Q: The target is a gammaproteobacterial 3-oxoacyl-[acyl-carrier protein] reductase: MEGKKILITGAGSGLGKALSLWLSKLRADLYLLSQSKQKLEDLQAELKSPTKIYAIDFSDETALDQVLLQLLETNFIPDVIIHCAGGGFKMHDPLLARQEFCKLVDINLLSGVQINNKLIPKMVDRQSGVIIHVGSTADSAAHGSVAYNTAKAALAAYVRSLGKALAASGVVVTGISPGSFIAEGNNMFRFKNDKPVEFENYVAALPSKRMIDVAEFFSIVEALCNQKTPLLSGCMVPLDAGEGMGYTA

The starting design is a 70-residue minibinder: SDELFGMLQFLQKMAREHPGENVKVKREIYEWIKKEYEEEKKENNEEPSERFVKLLAEVDEILSEQEAAQ

Co-folded model of the target and the binder:
Amino acid sequence: MEGKKILITGAGSGLGKALSLWLSKLRADLYLLSQSKQKLEDLQAELKSPTKIYAIDFSDETALDQVLLQLLETNFIPDVIIHCAGGGFKMHDPLLARQEFCKLVDINLLSGVQINNKLIPKMVDRQSGVIIHVGSTADSAAHGSVAYNTAKAALAAYVRSLGKALAASGVVVTGISPGSFIAEGNNMFRFKNDKPVEFENYVAALPSKRMIDVAEFFSIVEALCNQKTPLLSGCMVPLDAGEGMGYTA
Amino acid sequence: SDELFGMLQFLQKMAREHPGENVKVKREIYEWIKKEYEEEKKENNEEPSERFVKLLAEVDEILSEQEAAQ
């Protein structure tokens, strides 16, 4: 991983933050995109490897395009792109207004499409690179909100189609679909700290009968980052410790 | 958040699959989730989600029935 140029979206929290901290310890050169400037600055202060940060609203096409042009002016070509940007607003209304629905699709899908469209051609010219999209178990089962399930299912279809289209190019496009995990600052972390007895009862009901620590993803993500074959091109890989309920992706 | 909604769905599953077991503990989990959701809405100046409120009511009903049977 040392010296690899890795672009990470959604780096300010959750899996993206945990991956950034871990990859920095492995001496990767990091390019971090996230919505909160303050969270990115706080994160950068903890990192040991070369790091550049870009605070952007992933639903703002123009702002994202300007960051991508800025990167391209430096002849930047990533070795790995990890798309962790996602989630969104508390959009649980099944009849969500079109503008709010579009915003969720922008954040969870179209921002990643925009980044890939700008950067993948350079990776293809080099015949080398890895794209990792972080999806959700909602990509194959309707257990999120209507808009979220739709966006994550569309992301899975995009990964499949793009991975197929690029399978001969030397660029591997793969996705992962995480289940529940604990990471510093997430709701599960706060739940454990606030209600430790209740947390243990909750955990005993999980298929694995334990909570997955975010660090348990690292060895799998490392293997994905080092892919040299198209074996996983277009695949969405469930990393959910048996929590997923879908048979198809 | 989607995380809190998923946790509430999992609590609903726990209550249905193991009725009568650890009902007091499940009630504490319910109240924690509800509190975090309410705090999140206040911080974001948002209206309650109908789907989340409906799920809260469904889980509350299941737990109330099990509490009454204790």
């Amino acid at each position: 991983m040392e010296g690899k140029k890795i672009l990470i979206t959604g780096a300010g929290s959750g899996l993206g933050k945990a991956l950034s901290l871990w990859l920095s310890k492995l001496r990767a050169d990091l390019y971090l995109l996230s919505q909160s400037k303050q969270k990115l600055e706080d994160l950068q202060a903890e990192l040991k490897s070369p790091t550049k940060i870009y605070a952007i609203d992933f639903s703002d096409e123009t702002a994202l395009d300007q960051v991508l042009l800025q990167l391209l002016e430096t002849n930047f070509i990533p070795d790995v792109i990890i798309h962790c940007a996602g989630g969104g607003f508390k959009m649980h209304d099944p009849l969500l207004a079109r503008q709010e629905f579009c915003k969720l699709v922008d954040i969870n899908l179209l921002s990643g499409v925009q980044i890939n469209n700008k950067l993948i051609p350079k990776m293809v010219d080099r015949q080398s690179g890895v794209i990792i999209h972080v999806g959700s178990t909602a990509d194959s089962a309707a257990h999120g909100s209507v808009a979220y399930n739709t966006a994550k299912a569309a992301l899975a279809a995009y990964v499949r189609s793009l991975g197929k289209a690029l399978a001969a190019s030397g660029v591997v496009v793969t996705g992962i679909s995480p289940g529940s995990f604990i990471a510093e600052g997430n709701n599960m972390f706060r739940f454990k700290n606030d209600k430790p007895v209740e947390f243990e009862n909750y955990v005993a009901a999980l298929p694995s009968k334990r909570m997955i620590d975010v660090a348990e993803f690292f060895s799998i993500v490392e293997a994905l980052c080092n892919q040299k074959t198209p074996l996983l091109s277009g695949c969405m890989v469930p990393l959910d410790a048996g929590e997923g309920m879908g048979y198809t992706a | 958040s989607d995380e809190l909604f998923g946790m509430l769905q999992f609590l609903q599953k726990m209550a249905r699959e193991h009725p009568g077991e650890n009902v007091k503990v499940k009630r504490e989990i319910y109240e924690w989730i509800k509190k975090e959701y309410e705090e999140e809405k206040k911080e974001n100046n948002e209206e309650p989600s109908e789907r989340f409120v409906k799920l809260l009511a469904e889980v509350d009903e299941i737990l109330s029935e099990q509490e009454a049977a204790q």

Where do they meet?

A: Binder helices 1 and 2 lie against a helical stretch of the target, where Met188, Phe191 and Tyr202 are bordered by charged residues. The binder's following loop and helix 3 reach a target loop carrying Lys90 and His92. All structures and binding outcomes here are predictions, not measurements. Each step is compared with the baseline, the best design so far.

Q: What does Phe5Asn + Met7Phe do?

A: Predicted binding is sharply reduced. In binder helix 1, Phe5 rests on target His92, while Met7 fits against target Met188, Phe191 and Tyr202. The variant has no reliable placement. Losing one ring could be responsible, as could forcing another into flexible methionine's space.

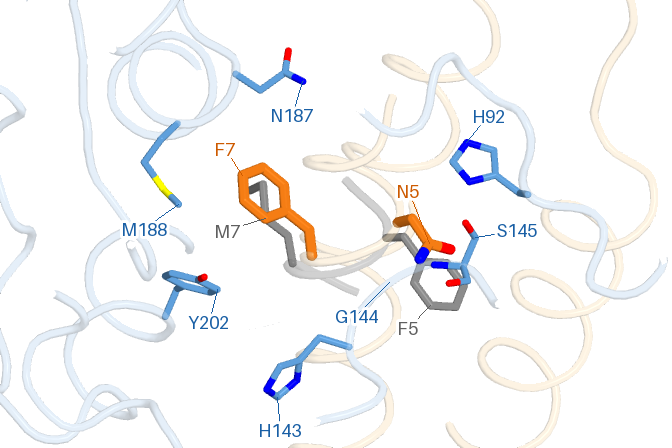
Phe5Asn + Met7Phe, with old side chains gray, new ones orange, and target residues including His92, Met188 and Tyr202 blue. Dashes in these pictures mark polar contacts in a single prediction; the text follows the consensus of the predictions, so the two can differ.

Q: And Phe10His + Ile29Met?

A: This reduces predicted binding. His10 keeps phenylalanine's contacts with target Tyr202, Ala205 and Leu206, adding a hydrogen bond to the Tyr202 backbone. On helix 2, Met29 keeps target Phe191, Glu198 and Tyr202 and also reaches Asn201. The contacts do not explain the loss.

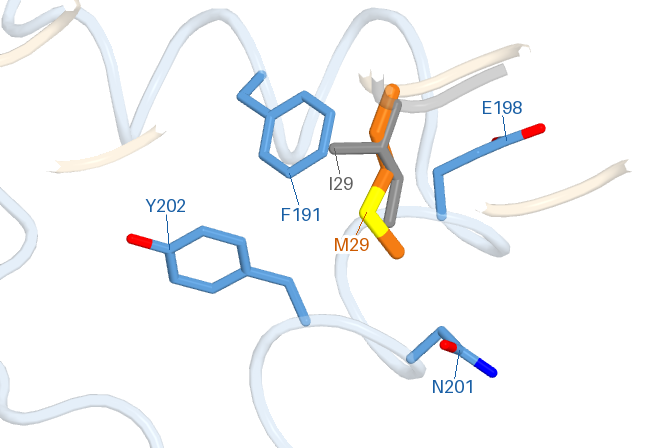
Ile29Met beside target Phe191, Glu198, Asn201 and Tyr202.

Q: What about Leu4Thr + Arg51Ser?

A: Predicted binding is essentially unchanged, so the baseline stays. Thr4 only grazes target Asn187, which leucine lies against. On helix 3, Ser51 still touches target His92, trading arginine's hydrogen bond to the Gly144 backbone for bonds to the His92 and Asp93 backbones. These shifts may offset each other.

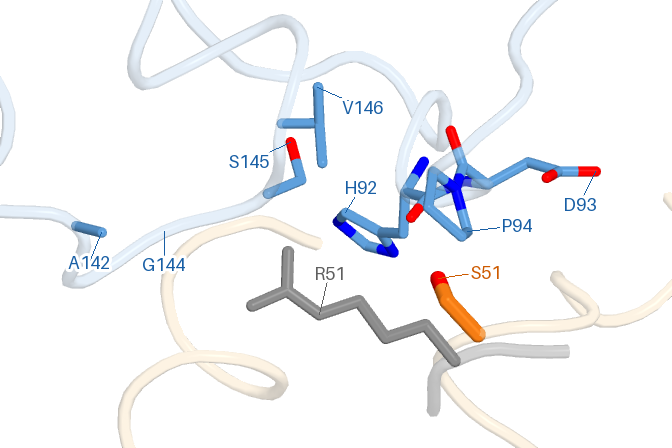
Arg51Ser near target His92, Asp93 and Gly144.

Q: How does Phe5Tyr + Ile29Met fare?

A: It has reduced predicted binding. Tyr5 loses phenylalanine's steady contact with target His92, and Met29 again adds target Asn201. Both steps containing Met29 fall behind, suggesting that the stiffer, branched isoleucine fits better, though neither isolates it.

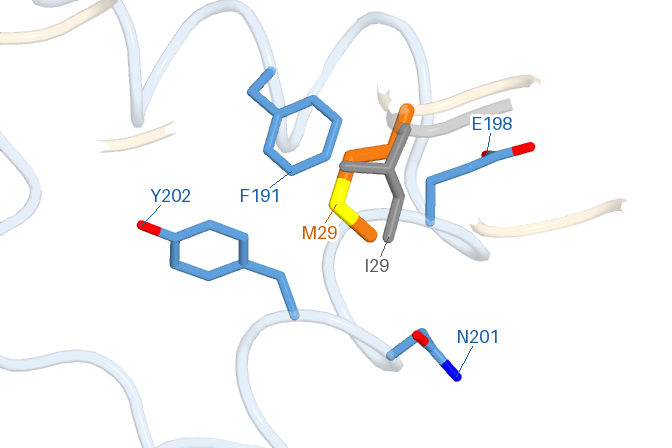
Ile29Met with target Phe191, Glu198, Asn201 and Tyr202.

Q: What happens with Phe10Val + Arg51Thr?

A: The pair leaves predicted binding about unchanged. The smaller Val10 keeps target Tyr202 but loses Ala205 and Leu206. Thr51 hydrogen-bonds to the target backbone at His92 instead of Gly144. In this combination, the ring at position 10 appears dispensable.

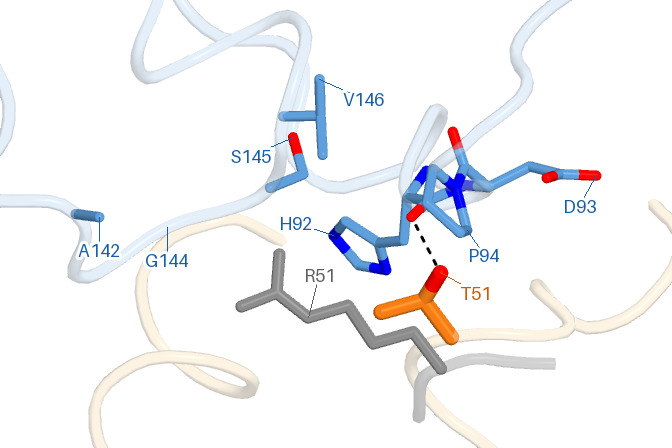
Arg51Thr near target His92 and Gly144.

Q: And Leu4Arg + Phe5His + Met7Tyr?

A: Predicted binding is greatly reduced, and the binder's position becomes uncertain. Nonpolar helix 1 side chains that cover target Asn187, His92 and the Phe191 patch all become more polar, probably making that face costlier to bury.

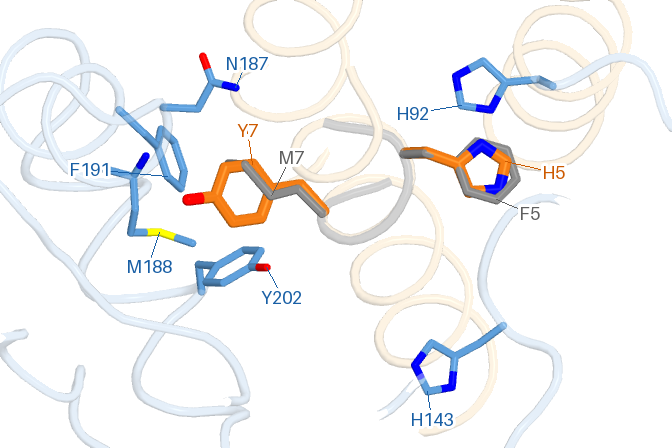
Phe5His + Met7Tyr overlaid on the baseline pose, near target His92, Met188, Phe191 and Tyr202.

Q: What comes of Phe10Gln + Met14Trp + Asn44Glu?

A: Predicted binding is reduced, with no dependable model of the complex. Binder Met14 normally lies against target Asn201, Tyr202 and Ala205, where tryptophan may be too bulky. Gln10 brings a polar amide to a largely nonpolar patch. Binder Asn44 only brushes target Lys90 to begin with.

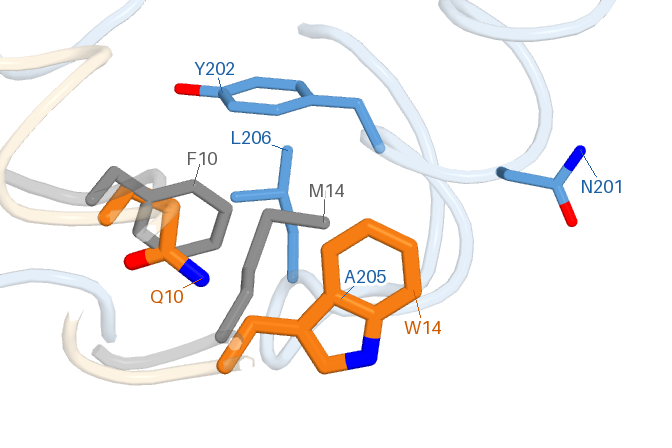
Phe10Gln + Met14Trp beside target Asn201, Tyr202, Ala205 and Leu206.

Q: How about Phe5Tyr + Phe10Gln + Asn45Gly?

A: Again predicted binding is reduced, and the new contacts are unclear. The binder's loop residue Asn45 has no lasting target contact, so disturbed packing at target His92 and Tyr202 seems likelier, although glycine could also loosen the loop.

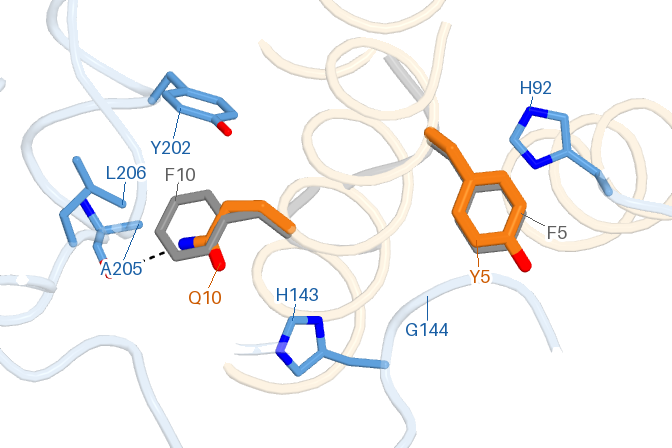
Phe5Tyr + Phe10Gln near target His92, Tyr202 and Leu206.

Q: What does Phe10His + Ala15Leu + Val25Ile give?

A: Roughly unchanged predicted binding. His10 again keeps its packing and bonds to the target Tyr202 backbone. Binder position 15 stays off the interface, and Ile25 touches target Glu198 and Asn201 as valine does. Histidine at position 10 is therefore tolerated in some company.

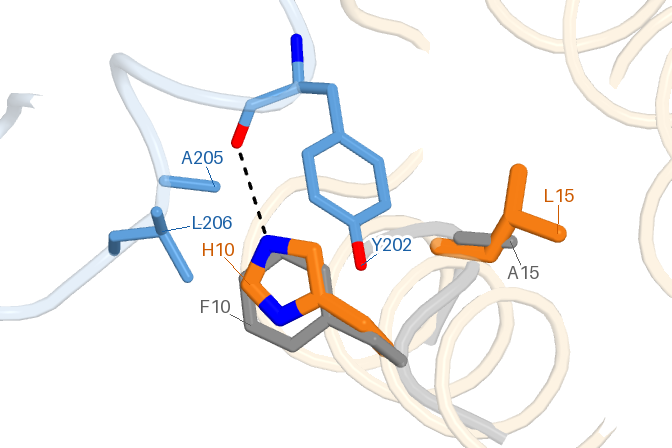
Phe10His + Ala15Leu with target Tyr202, Ala205 and Leu206.

Q: And Asp2Val + Glu28Lys?

A: Predicted binding is strongly reduced, with no trustworthy pose. In the baseline, Asp2 touches target Tyr148, and Glu28 on helix 2 forms a salt bridge with target Lys195. Lysine could turn that attraction into repulsion, despite target Glu198 nearby, but Val2 may share the blame.

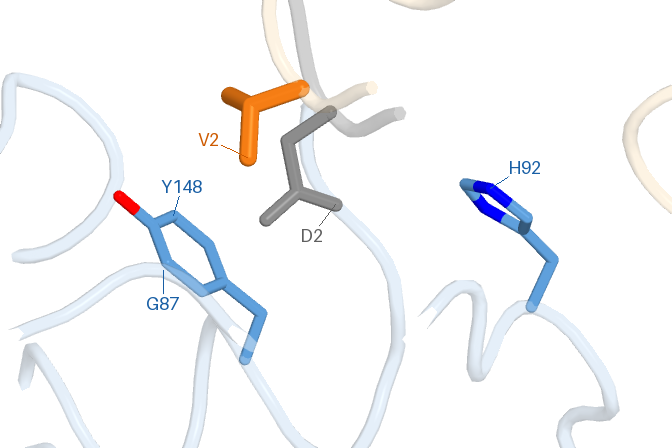
Asp2Val overlaid on the baseline pose, near target Gly87, His92 and Tyr148.

Q: What about Met14Leu + Glu40Arg?

A: The result is much reduced predicted binding and an unresolved placement. Binder Glu40 pairs with target Lys90, so arginine would bring positive charges together. Branched Leu14 might also fit target Tyr202 and Ala205 less well than methionine.

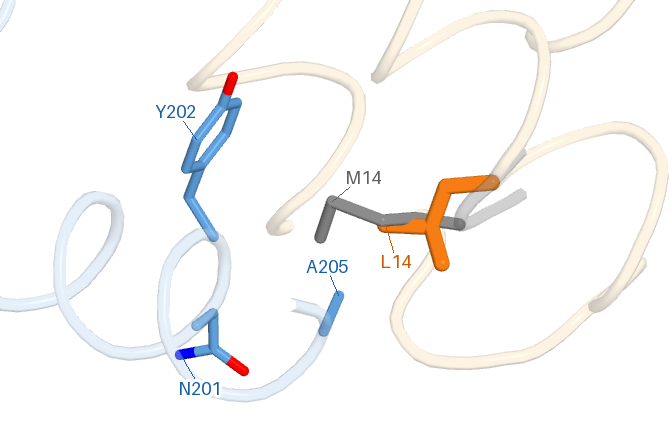
Met14Leu beside target Asn201, Tyr202 and Ala205.

Q: How does Phe5Val + Gln9Thr + Glu28Ile do?

A: Predicted binding is heavily reduced, and no clear arrangement emerges. Ile28 cannot form the salt bridge to target Lys195. On helix 1, Val5 offers target His92 less surface, and Thr9 may be too short for glutamine's hydrogen bond to the target His143 backbone.

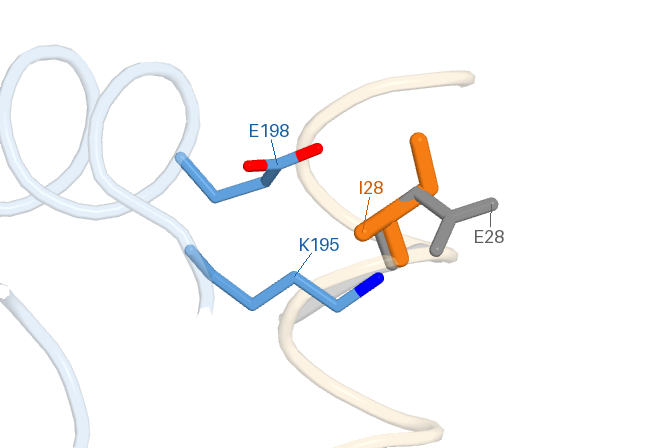
Glu28Ile overlaid on the baseline pose, near target Lys195 and Glu198.

Q: And Leu4Gln + Phe10His?

A: This step reduces predicted binding and leaves the pose in doubt. The binder residues facing target Asn187 and Tyr202 both turn polar. Each position accepts a polar residue in another step, so the trouble may be glutamine itself or the combination.

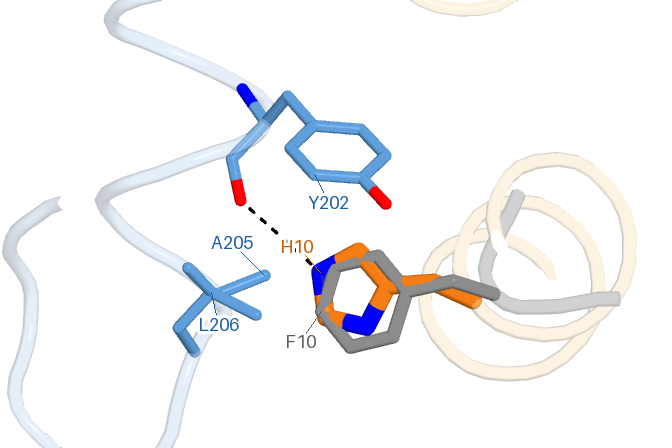
Phe10His beside target Tyr202, Ala205 and Leu206.

Q: What follows from Asp2Val + Trp32Ile + Glu46Asp?

A: Predicted binding is sharply reduced, without a credible complex. On helix 2, Trp32 spreads across target Arg190, Phe191, Asp194 and Lys195 and hydrogen-bonds to Asp194. Isoleucine has neither the broad ring nor its NH donor. That is a plausible cause, though the substitutions facing target Tyr148 and Lys90 cannot be separated from it.

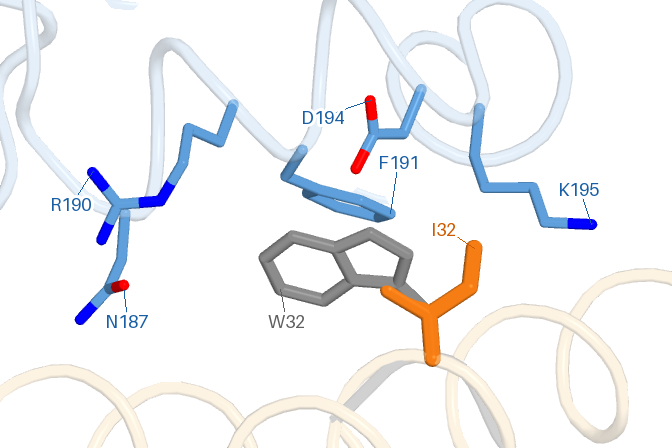
Trp32Ile overlaid on the baseline pose, near target Arg190, Phe191, Asp194 and Lys195.

Q: What about Met7Leu + Trp32Val + Arg51Ser?

A: Here too predicted binding is greatly reduced and the contacts are uncertain. Since Ser51 is tolerated earlier, suspicion falls on Leu7 and Val32, which both shorten side chains that reach target Phe191.

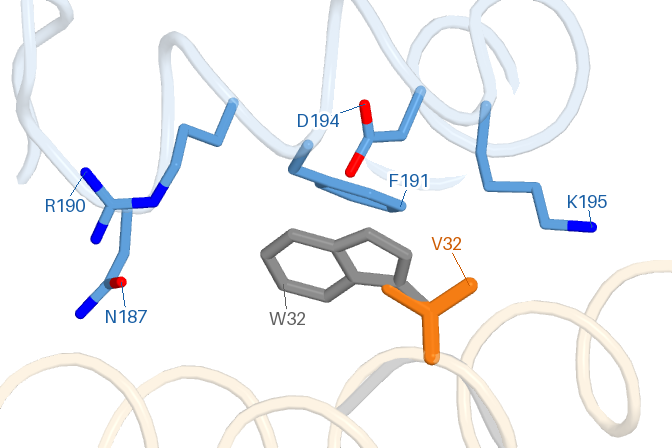
Trp32Val overlaid on the baseline pose, near target Arg190, Phe191 and Asp194.

Q: And Glu3Arg + Phe5Leu + Glu28Asp?

A: They strongly reduce predicted binding, leaving no settled pose. Binder Glu3 hydrogen-bonds to the target backbone at Asn187 and Met188, an acceptor role that arginine's side chain cannot fill. Leu5 removes the ring beside target His92, and Asp28 may fall short of target Lys195. Any of these could contribute.

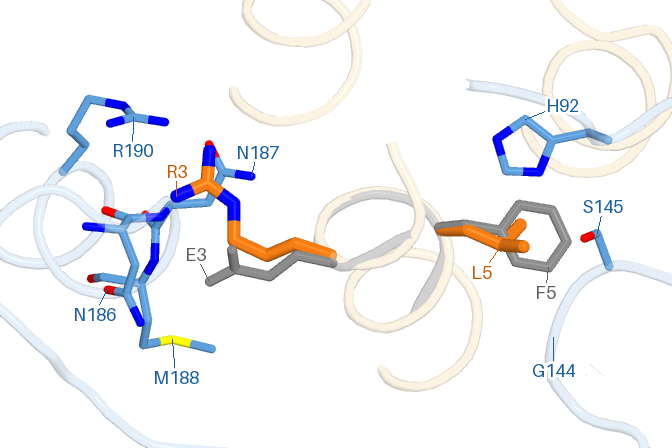
Glu3Arg + Phe5Leu overlaid on the baseline pose, near target His92, Asn187 and Met188.

Q: What does Ser49Asp + Arg51Trp + Glu61Ala do?

A: Predicted binding is greatly improved, and this becomes the baseline. In the binder's loop, Asp49 hydrogen-bonds to target His92, which serine merely touches. Trp51 gives up arginine's bond to the target Gly144 backbone but lies across His92, Asp93 and Pro94. Histidine and proline rings are good partners for a flat indole.

Binder Asp2 also gains bonds to the target backbone at Phe89 and Lys90. Against that, Glu3 loses a bond to target Asn187, Met14 leaves target Asn201, and binder Lys41 approaches the like-charged target Lys90. Position 61 on helix 3 stays off the interface, so a better grip on the His92 loop is the likely explanation, though no single substitution can be credited.

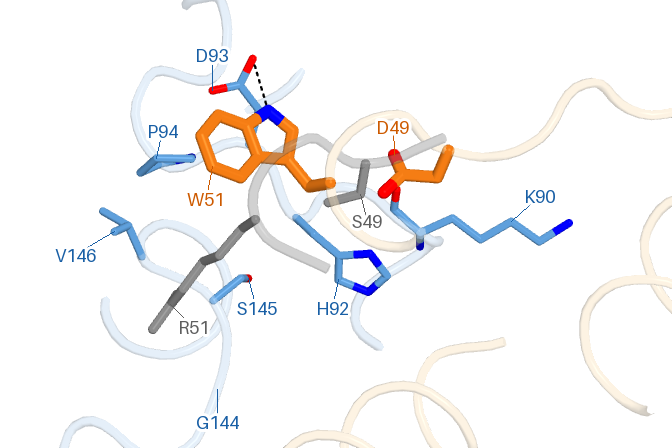
Ser49Asp + Arg51Trp beside target His92, Asp93 and Pro94.

Q: On that baseline, what about Val25Ile + Glu46Asp?

A: Predicted binding is improved, and both are kept. Ile25 offers a larger nonpolar side chain to the same target residues, Glu198 and Asn201, while the shorter Asp46 preserves the salt bridge to target Lys90. Binder Lys41 no longer sits close to Lys90, and binder Glu40 gains a hydrogen bond to target Asn187. Snugger packing or eased repulsion could account for the gain.

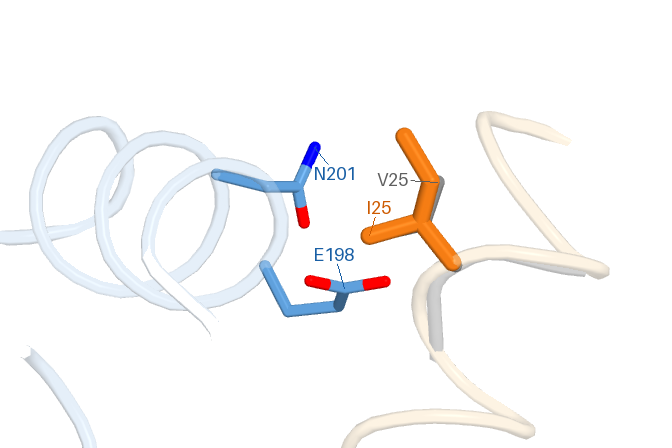
Val25Ile beside target Glu198 and Asn201.

Q: Which design is best overall?

A: The one carrying Val25Ile + Glu46Asp + Ser49Asp + Arg51Trp + Glu61Ala. Its interface is confidently modelled, and predicted binding is greatly improved over the start. Its sequence is: SDELFGMLQFLQKMAREHPGENVKIKREIYEWIKKEYEEEKKENNDEPDEWFVKLLAEVDAILSEQEAAQ

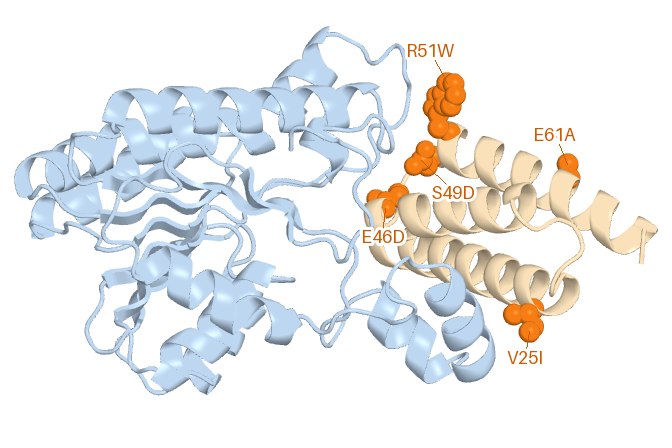
The final complex, with the target pale blue, the binder pale orange, and side chains that differ from the start as orange spheres.

Q: What does this target want from a binder?

A: The predictions favor a nonpolar core over target Phe191 and Tyr202, supplied by binder Met7, Phe10, Met14, Ile29 and Trp32, with Ile25 alongside. Position 10 shows some latitude. At the target's His92 loop, they favor aromatic rings at binder positions 5 and 51 and a hydrogen-bond acceptor at 49.

Around these patches they favor acidic binder residues: Asp2 and Glu3 for the target backbone, Glu28 for Lys195, Glu36 and Glu40 for Arg190, and Asp46 for Lys90.

They argue against shrinking Trp32, replacing Phe5, Met7 or Glu28, putting methionine at 29, or placing positive charge at binder positions 3, 28 or 40. Because every step combines substitutions, each of these preferences remains an inference.